Biochemist: The target is a blue (type 1) copper domain-containing protein from Betaproteobacteria.

Target sequence: MQFKPAALTVKRGDRVVWVNRDVVPHNATADKAFASPAIAPGASWATTVSKPGQHAYVCTLHPMMKATLAVK

Starting nanobody: EVQLVESGGGLVQPGGSLRLSCTTSTSIYIIEDAGWYRQAPGKQRELVASITRGGRTNYADSMKGRFTISRDNARNTVFLEMNNLTTEDTAVYYCNAVLLRGYTVGKDYWGQGTQVTVSS

Predicted complex (target, then binder):
Amino acid sequence: MQFKPAALTVKRGDRVVWVNRDVVPHNATADKAFASPAIAPGASWATTVSKPGQHAYVCTLHPMMKATLAVK
Amino acid sequence: EVQLVESGGGLVQPGGSLRLSCTTSTSIYIIEDAGWYRQAPGKQRELVASITRGGRTNYADSMKGRFTISRDNARNTVFLEMNNLTTEDTAVYYCNAVLLRGYTVGKDYWGQGTQVTVSS
Repeated sequence: MQFKPAALTVKRGDRVVWVNRDVVPHNATADKAFASPAIAPGASWATTVSKPGQHAYVCTLHPMMKATLAVK
Repeated sequence: EVQLVESGGGLVQPGGSLRLSCTTSTSIYIIEDAGWYRQAPGKQRELVASITRGGRTNYADSMKGRFTISRDNARNTVFLEMNNLTTEDTAVYYCNAVLLRGYTVGKDYWGQGTQVTVSS
């Protein structure tokens, strides 16, 4: 259970997609930047990122699942 | 740097057909959800069709019945078959796709576009 890659660099306006390949639900939550709903096993969620900077995010269901999204 | 590569554009007469192809510049990236967009001179870019990794399709209303999006996952390729073309279909056609390297997080990419010109 991990976000892979644990660090991703994108540009403002890019559409970023999370795919859940595990058998338990996940989410991708970055305080004040984005928050996915529960992403069921085999499902995906996407958002367009517009706020520049580094955004640490976690799965709130599994707080040891951490990653960063760098938006240029 | 990975890129999406479109091909199959060109000049065609009204009533004609074209098949566009989109693939990656390297084999290590896998096309997930993808779509075809177009932009005619003086107009905004618009969705033509989209397809999920699993094959579920969506079409803009104006393209219904004339265009077919499909994919060949073994060849990592997405297609747009365009039939009964008219001059109003003249545009640059762009592939957009989410690319993954066996990962769980990725972003979308745009191709450089392929010109389709419908003219008698």

Structural biologist: All structures and effects on binding here are computed rather than measured, and reflect how a structure prediction model judges the interface.

Biochemist: Numbering each chain sequentially, what does Y103F/G106K do in the nanobody's CDR3?

Structural biologist: Tyr103 rests against the target's Lys4 and Pro5 and hydrogen-bonds through its backbone to Arg21, while Gly106 pairs backbones with target Val17. Together the changes are expected to reduce affinity sharply, so the starting design stays the incumbent. No reliable binding pose emerges, and neither change can be blamed alone.

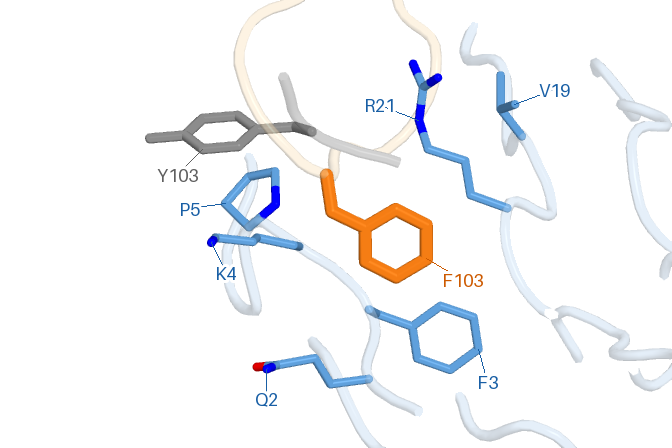
Y103F, overlaid on the earlier pose, with the old side chain gray, the new one orange and target residues, including Lys4, Pro5 and Arg21, blue. Here and below, any dashes link polar atoms that lie close in one sampled model; a bond that most other predictions lack is treated as absent in the text.

Biochemist: What about D108L, further along CDR3?

Structural biologist: Asp108 lies against target Arg15 and hydrogen-bonds to its backbone, but sits near the like charge of target Asp14. Leucine is expected to reduce affinity greatly, and the model cannot place the nanobody with confidence. Losing an acid beside Arg15 probably outweighs any relief from repulsion.

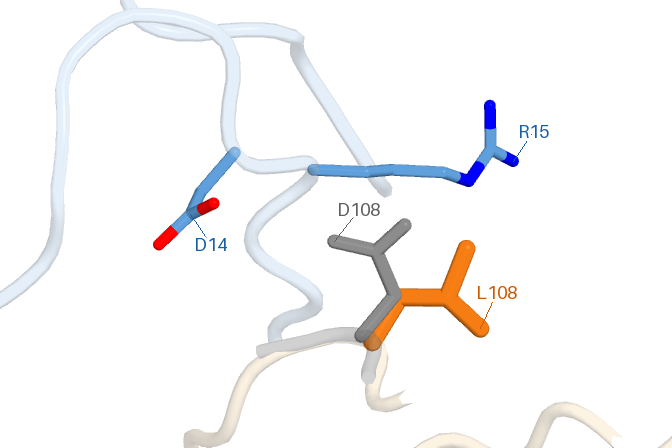
D108L beside target Asp14 and Arg15.

Biochemist: How does R101P/K107I fare?

Structural biologist: Both are in CDR3. Arg101 has no stable target contact, while Lys107 touches target Val10 and forms a salt bridge with Asp14. This pair is expected to enhance affinity and becomes the incumbent. Pro101 now meets target Pro5, and Ile107 lies against Val10 and Asp14. Elsewhere, binder Glu1 gains a salt bridge to target Lys11, binder Tyr103 trades its Pro5 contact for a backbone bond to target Lys4, and binder Arg53 nears the like charge of target Arg21. Proline may stiffen the loop and isoleucine may suit the nonpolar Val10, but their contributions cannot be separated.

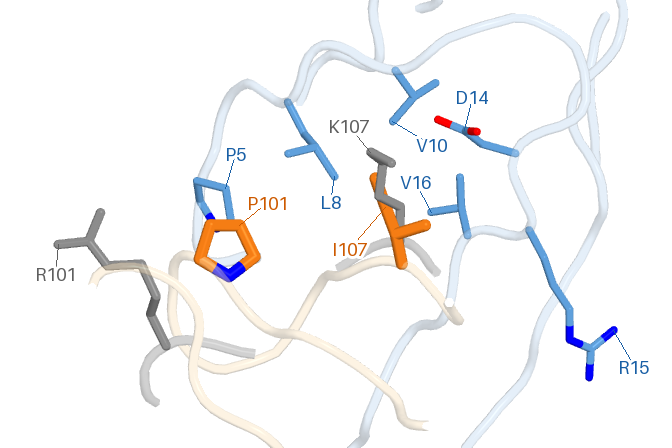
R101P/K107I with target residues including Pro5, Val10 and Asp14.

Biochemist: And I107W on that incumbent?

Structural biologist: Ile107 sits against target Val10 and Asp14. Tryptophan there is expected to reduce affinity severely. The prediction gives no dependable pose, possibly because the large ring cannot fit where isoleucine does.

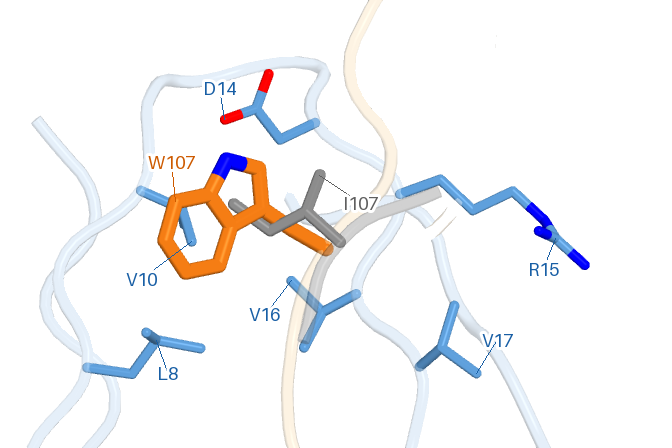
I107W among target residues including Leu8, Val10 and Asp14.

Biochemist: What happens with D108E?

Structural biologist: In the incumbent, Asp108 lies against target Arg15, sharing a backbone hydrogen bond and a salt bridge with it. Glutamate is expected to enhance affinity, and the change is carried forward. Glu108 makes the same contacts, so they do not explain the gain. Its extra methylene may let the charges meet at a better angle.

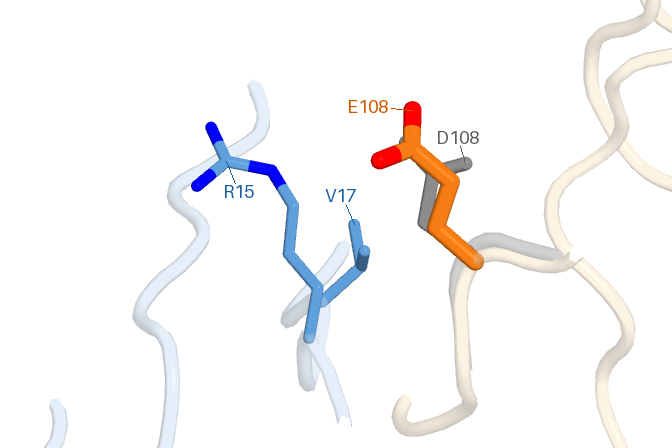
D108E next to target Arg15 and Val17.

Biochemist: What does I28L do in CDR1?

Structural biologist: Ile28 makes no consistent contact with the target. The change is expected to reduce affinity, so the incumbent stands. Leu28 makes none either, yet CDR3 shifts: Tyr103 loses its packing and backbone bond with target Lys4, while Leu100 settles against target Val19. An indirect effect on loop shape is plausible.

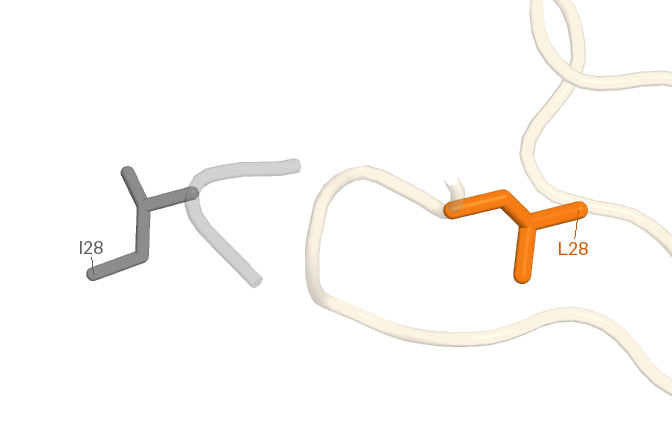
I28L, with the old binder overlaid on the new pose and no target residue close enough to draw.

Biochemist: And D33N, also in CDR1?

Structural biologist: Asp33 has no lasting target contact. Affinity is expected to stay about the same, and the change is not kept. Asn33 does not engage the target either, which suggests that this charge matters little to the interface.

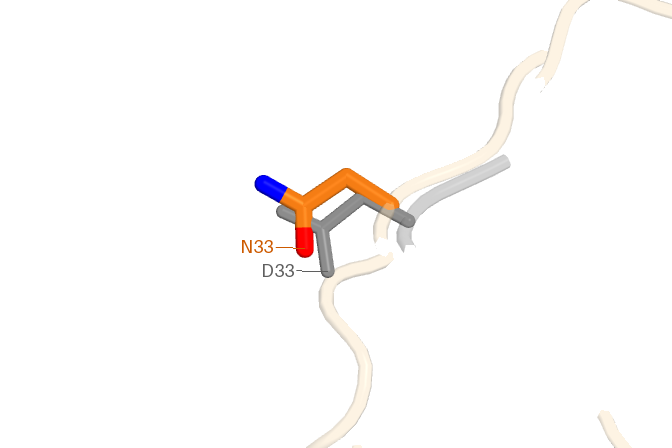
D33N, with no target residue near enough to show.

Biochemist: How about E108W?

Structural biologist: Glu108 holds target Arg15 through packing, a backbone bond and a salt bridge. Replacing it with tryptophan is expected to reduce affinity. Trp108 keeps the backbone bond and lies against target Arg15 and Val17, but the salt bridge is gone, as is the one between binder Glu1 and target Lys11. Added packing apparently does not repay the lost charge pairing.

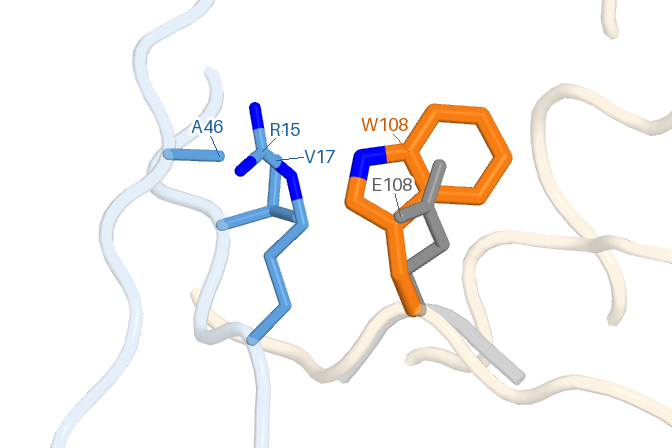
E108W with target Arg15, Val17 and Ala46.

Biochemist: What does I107W do now that the binder has Glu108?

Structural biologist: Ile107 still touches target Val10 and Asp14. Once again, tryptophan is expected to reduce affinity sharply. This time there is a pose, in which Trp107 leaves those residues for target Leu8 and binder Thr104 loses contact with target Arg21. The ring seems too bulky for the spot isoleucine fills.

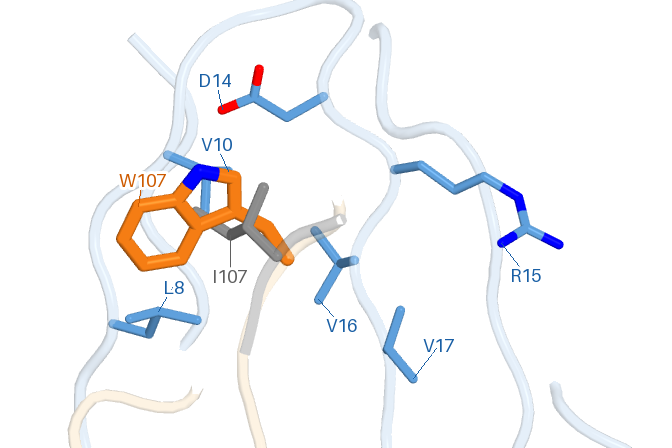
I107W with target residues including Leu8, Val10, Asp14 and Val16.

Biochemist: What about T104Y, in the middle of CDR3?

Structural biologist: Thr104 pairs backbones with target Lys4 and Val19, bonds through its hydroxyl to the Lys4 backbone, and touches target Arg21. This design is expected to reduce affinity. Tyr104 keeps the backbone pairing and reaches the target's Gln2, Phe3 and Asp22, hydrogen-bonding to Asp22. However, the hydroxyl bond to Lys4 disappears, and binder Val105 slides from Phe3 toward target Pro5 and Leu8. The new contacts probably come at the cost of a well-seated loop.

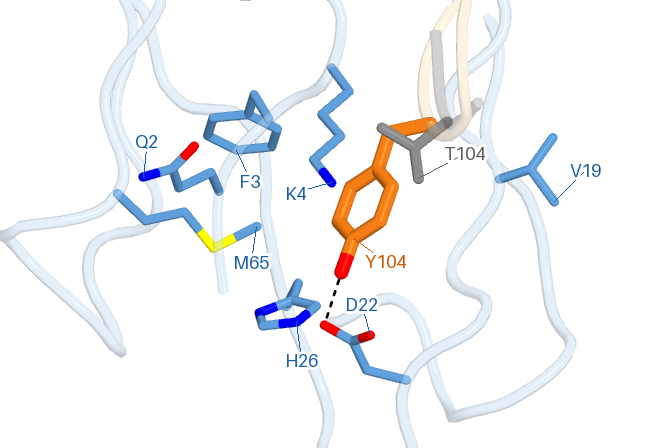
T104Y among target residues including Gln2, Phe3, Lys4 and Asp22.

Biochemist: And V98I, near the start of CDR3?

Structural biologist: Val98 rests on target Val17. Isoleucine is expected to reduce affinity, so valine stays. Ile98 touches the same residue, leaving the contacts without an explanation. There may simply be little room for another carbon.

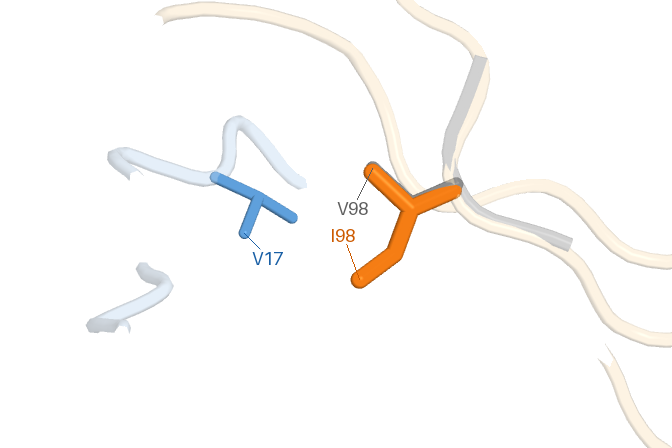
V98I beside target Val17.

Biochemist: How does I107T compare with the incumbent?

Structural biologist: Ile107 offers a nonpolar side chain to target Val10 and Asp14. The switch to threonine is expected to reduce affinity. Thr107 touches the target's Val10, Arg15 and Val16, while binder Val105 moves its packing from target Phe3 and Lys4 to Pro5 and Leu8. Threonine is branched like isoleucine but smaller and more polar, so it likely covers Val10 less well.

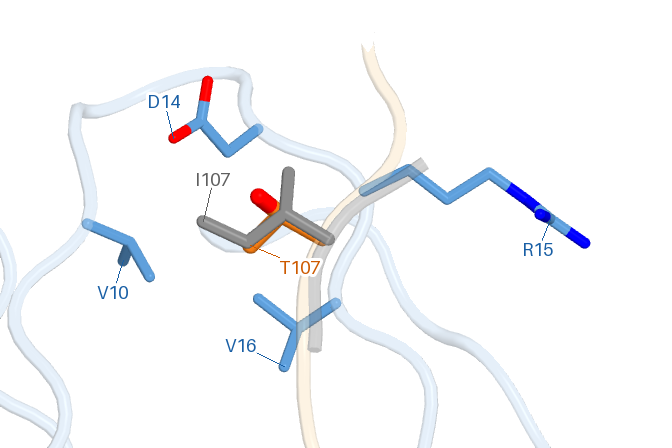
I107T with target Val10, Asp14, Arg15 and Val16.

Biochemist: What follows from G106Y?

Structural biologist: Gly106 shares a backbone hydrogen bond with target Val17. Tyrosine is expected to reduce affinity drastically, and no trustworthy pose remains. Having no side chain, glycine probably lets the loop lie close along the target strand. That would also fit the earlier design containing G106K.

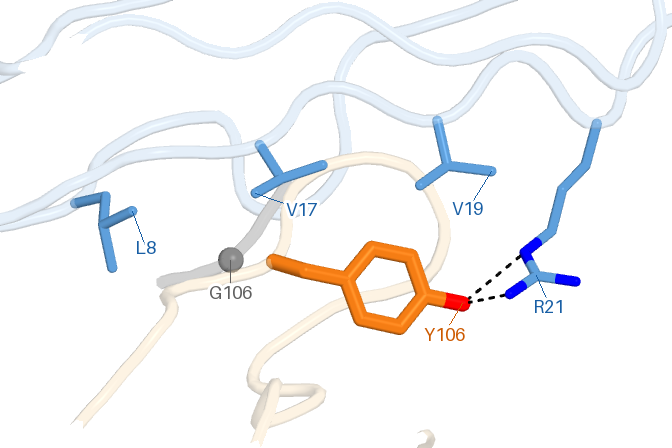
G106Y with target Leu8, Val17, Val19 and Arg21.

Biochemist: What about D33N/Y103G?

Structural biologist: Asp33 has no regular partner on the target. Tyr103 lies against target Lys4 and Arg21 and hydrogen-bonds to both through its backbone. The pair is expected to leave affinity essentially unchanged, so the incumbent remains. Asn33 stays out of contact, Gly103 only grazes Lys4 and Arg21, and binder Thr104 no longer touches Arg21. Since D33N alone is also neutral, the tyrosine ring appears dispensable.

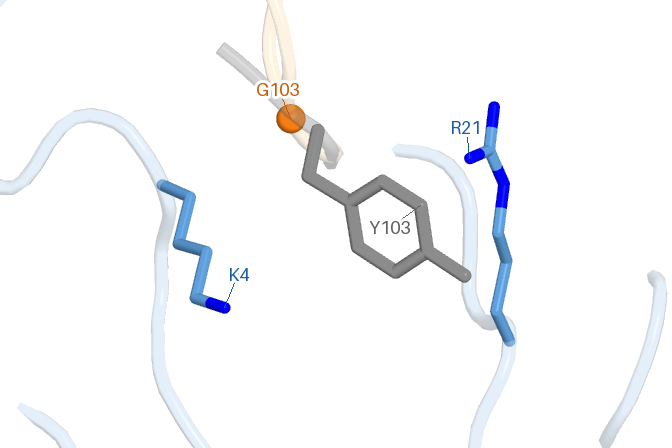
Y103G beside target Lys4 and Arg21.

Biochemist: And L100K in CDR3?

Structural biologist: Leu100 just brushes target Arg21. A lysine here is expected to reduce affinity greatly. Lys100 puts a positive charge near that arginine, and the binder's Glu1, Thr104 and Val105 lose contacts with target Lys11, Arg21 and Phe3, respectively. Repulsion likely unsettles the wider interface.

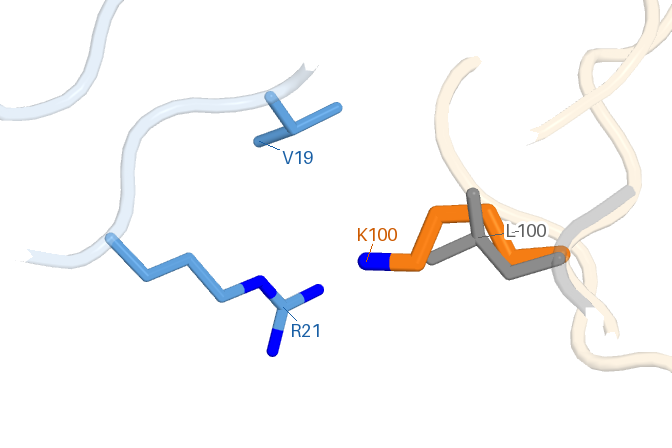
L100K near target Val19 and Arg21.

Biochemist: What does G102R do?

Structural biologist: Gly102, also in CDR3, makes only glancing contact with target Lys4 and Pro5. The change is expected to reduce affinity by a wide margin, and the model settles on no convincing pose. The loop may need glycine's flexibility to turn here, or arginine may be repelled by Lys4.

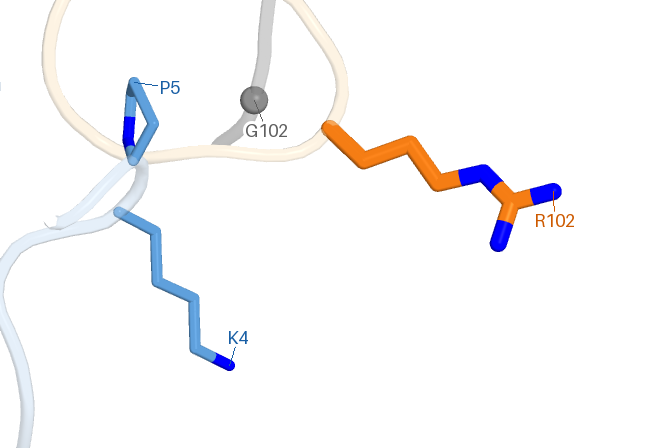
G102R next to target Lys4 and Pro5.

Biochemist: How about Y103D?

Structural biologist: Tyr103 contacts target Lys4 and Arg21 through packing and its backbone hydrogen bonds. Aspartate is expected to enhance affinity, making this design the incumbent. Asp103 keeps those contacts and adds a salt bridge to Arg21. Because dropping the ring is neutral in the design with Y103G, the gain probably comes from placing a negative charge beside these basic residues.

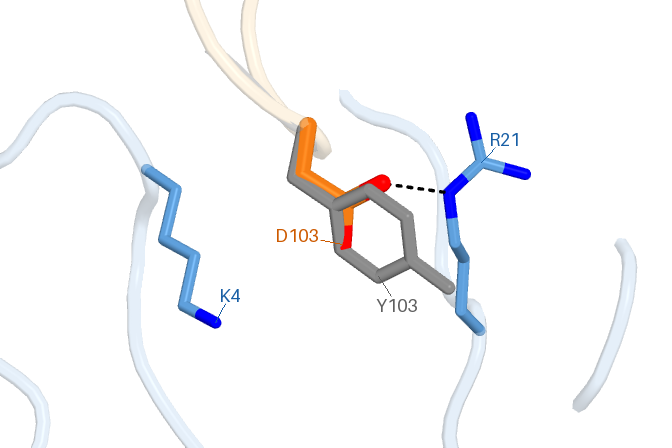
Y103D with target Lys4 and Arg21.

Biochemist: What happens with E32Y/V105I?

Structural biologist: Glu32 in CDR1 touches target Val19 and forms a salt bridge with Arg21. Val105 in CDR3 nestles against the target's Phe3, Lys4 and Trp18, pairing backbones with Lys4. These changes are expected to reduce affinity and are dropped. Tyr32 keeps Val19 but loses the salt bridge, and Ile105 exchanges Phe3 for target Pro5 and Leu8. The binder's Asp103 also loses its backbone bond to Arg21. Lost charge pairing, extra bulk or both could be responsible.

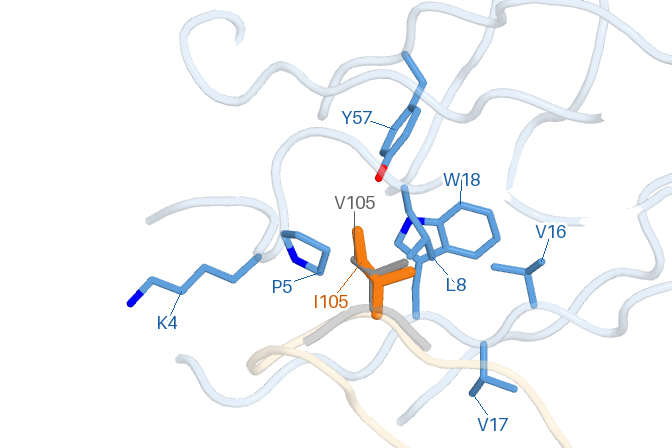
V105I among target residues including Lys4, Pro5, Leu8 and Trp18.

Biochemist: And R53L/V98L?

Structural biologist: Arg53 in CDR2 sits near the like charge of target Arg21, and Val98 touches target Val17. The combination is expected to reduce affinity sharply. Leu53 has no firm target contact, Leu98 still meets Val17, and binder Glu32 comes away from target Val19. Crowding at position 98 would agree with V98I, but this design does not isolate either change.

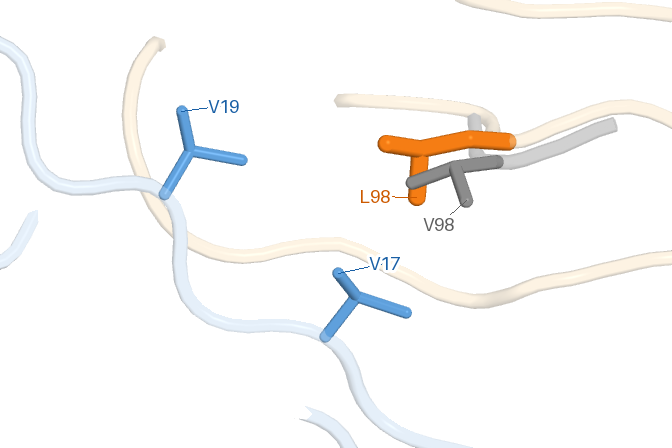
V98L beside target Val17 and Val19.

Biochemist: Which design is best overall?

Structural biologist: The incumbent carrying R101P/Y103D/K107I/D108E. Together these changes are expected to enhance affinity greatly over the start, and the interface is predicted with confidence.

Final nanobody: EVQLVESGGGLVQPGGSLRLSCTTSTSIYIIEDAGWYRQAPGKQRELVASITRGGRTNYADSMKGRFTISRDNARNTVFLEMNNLTTEDTAVYYCNAVLLPGDTVGIEYWGQGTQVTVSS

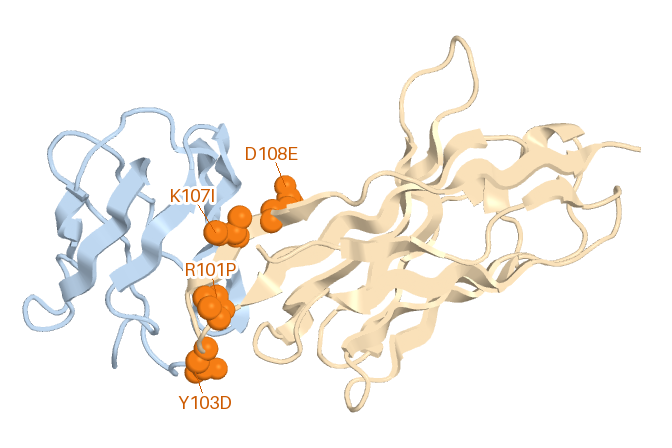
The whole final complex, with the target pale blue, the binder pale orange and side chains that differ from the start as orange spheres.

Biochemist: So what does this target want from a binder?

Structural biologist: The predictions favor a CDR3 whose residues 103 to 108 run along the target, pairing backbones with its Lys4, Val19, Val17 and Arg15. They favor acids facing the target's arginines: binder Glu32 and Asp103 at Arg21, and Glu108 at Arg15. Between those sites, the binder does best with compact residues, namely Thr104 with its hydroxyl, Val105 against target Phe3 and Trp18, and Val98 against target Val17. A medium-sized nonpolar Ile107 on target Val10 and Pro101 on target Pro5 are favored as a pair.

The predictions argue against putting large side chains in place of the binder's Gly102 or Gly106, adding bulk at 98 or 104, using tryptophan or threonine at 107, removing the acid at 108, or placing a positive charge at 100. They also favor keeping the binder's Ile28, even though it has no consistent contact with the target.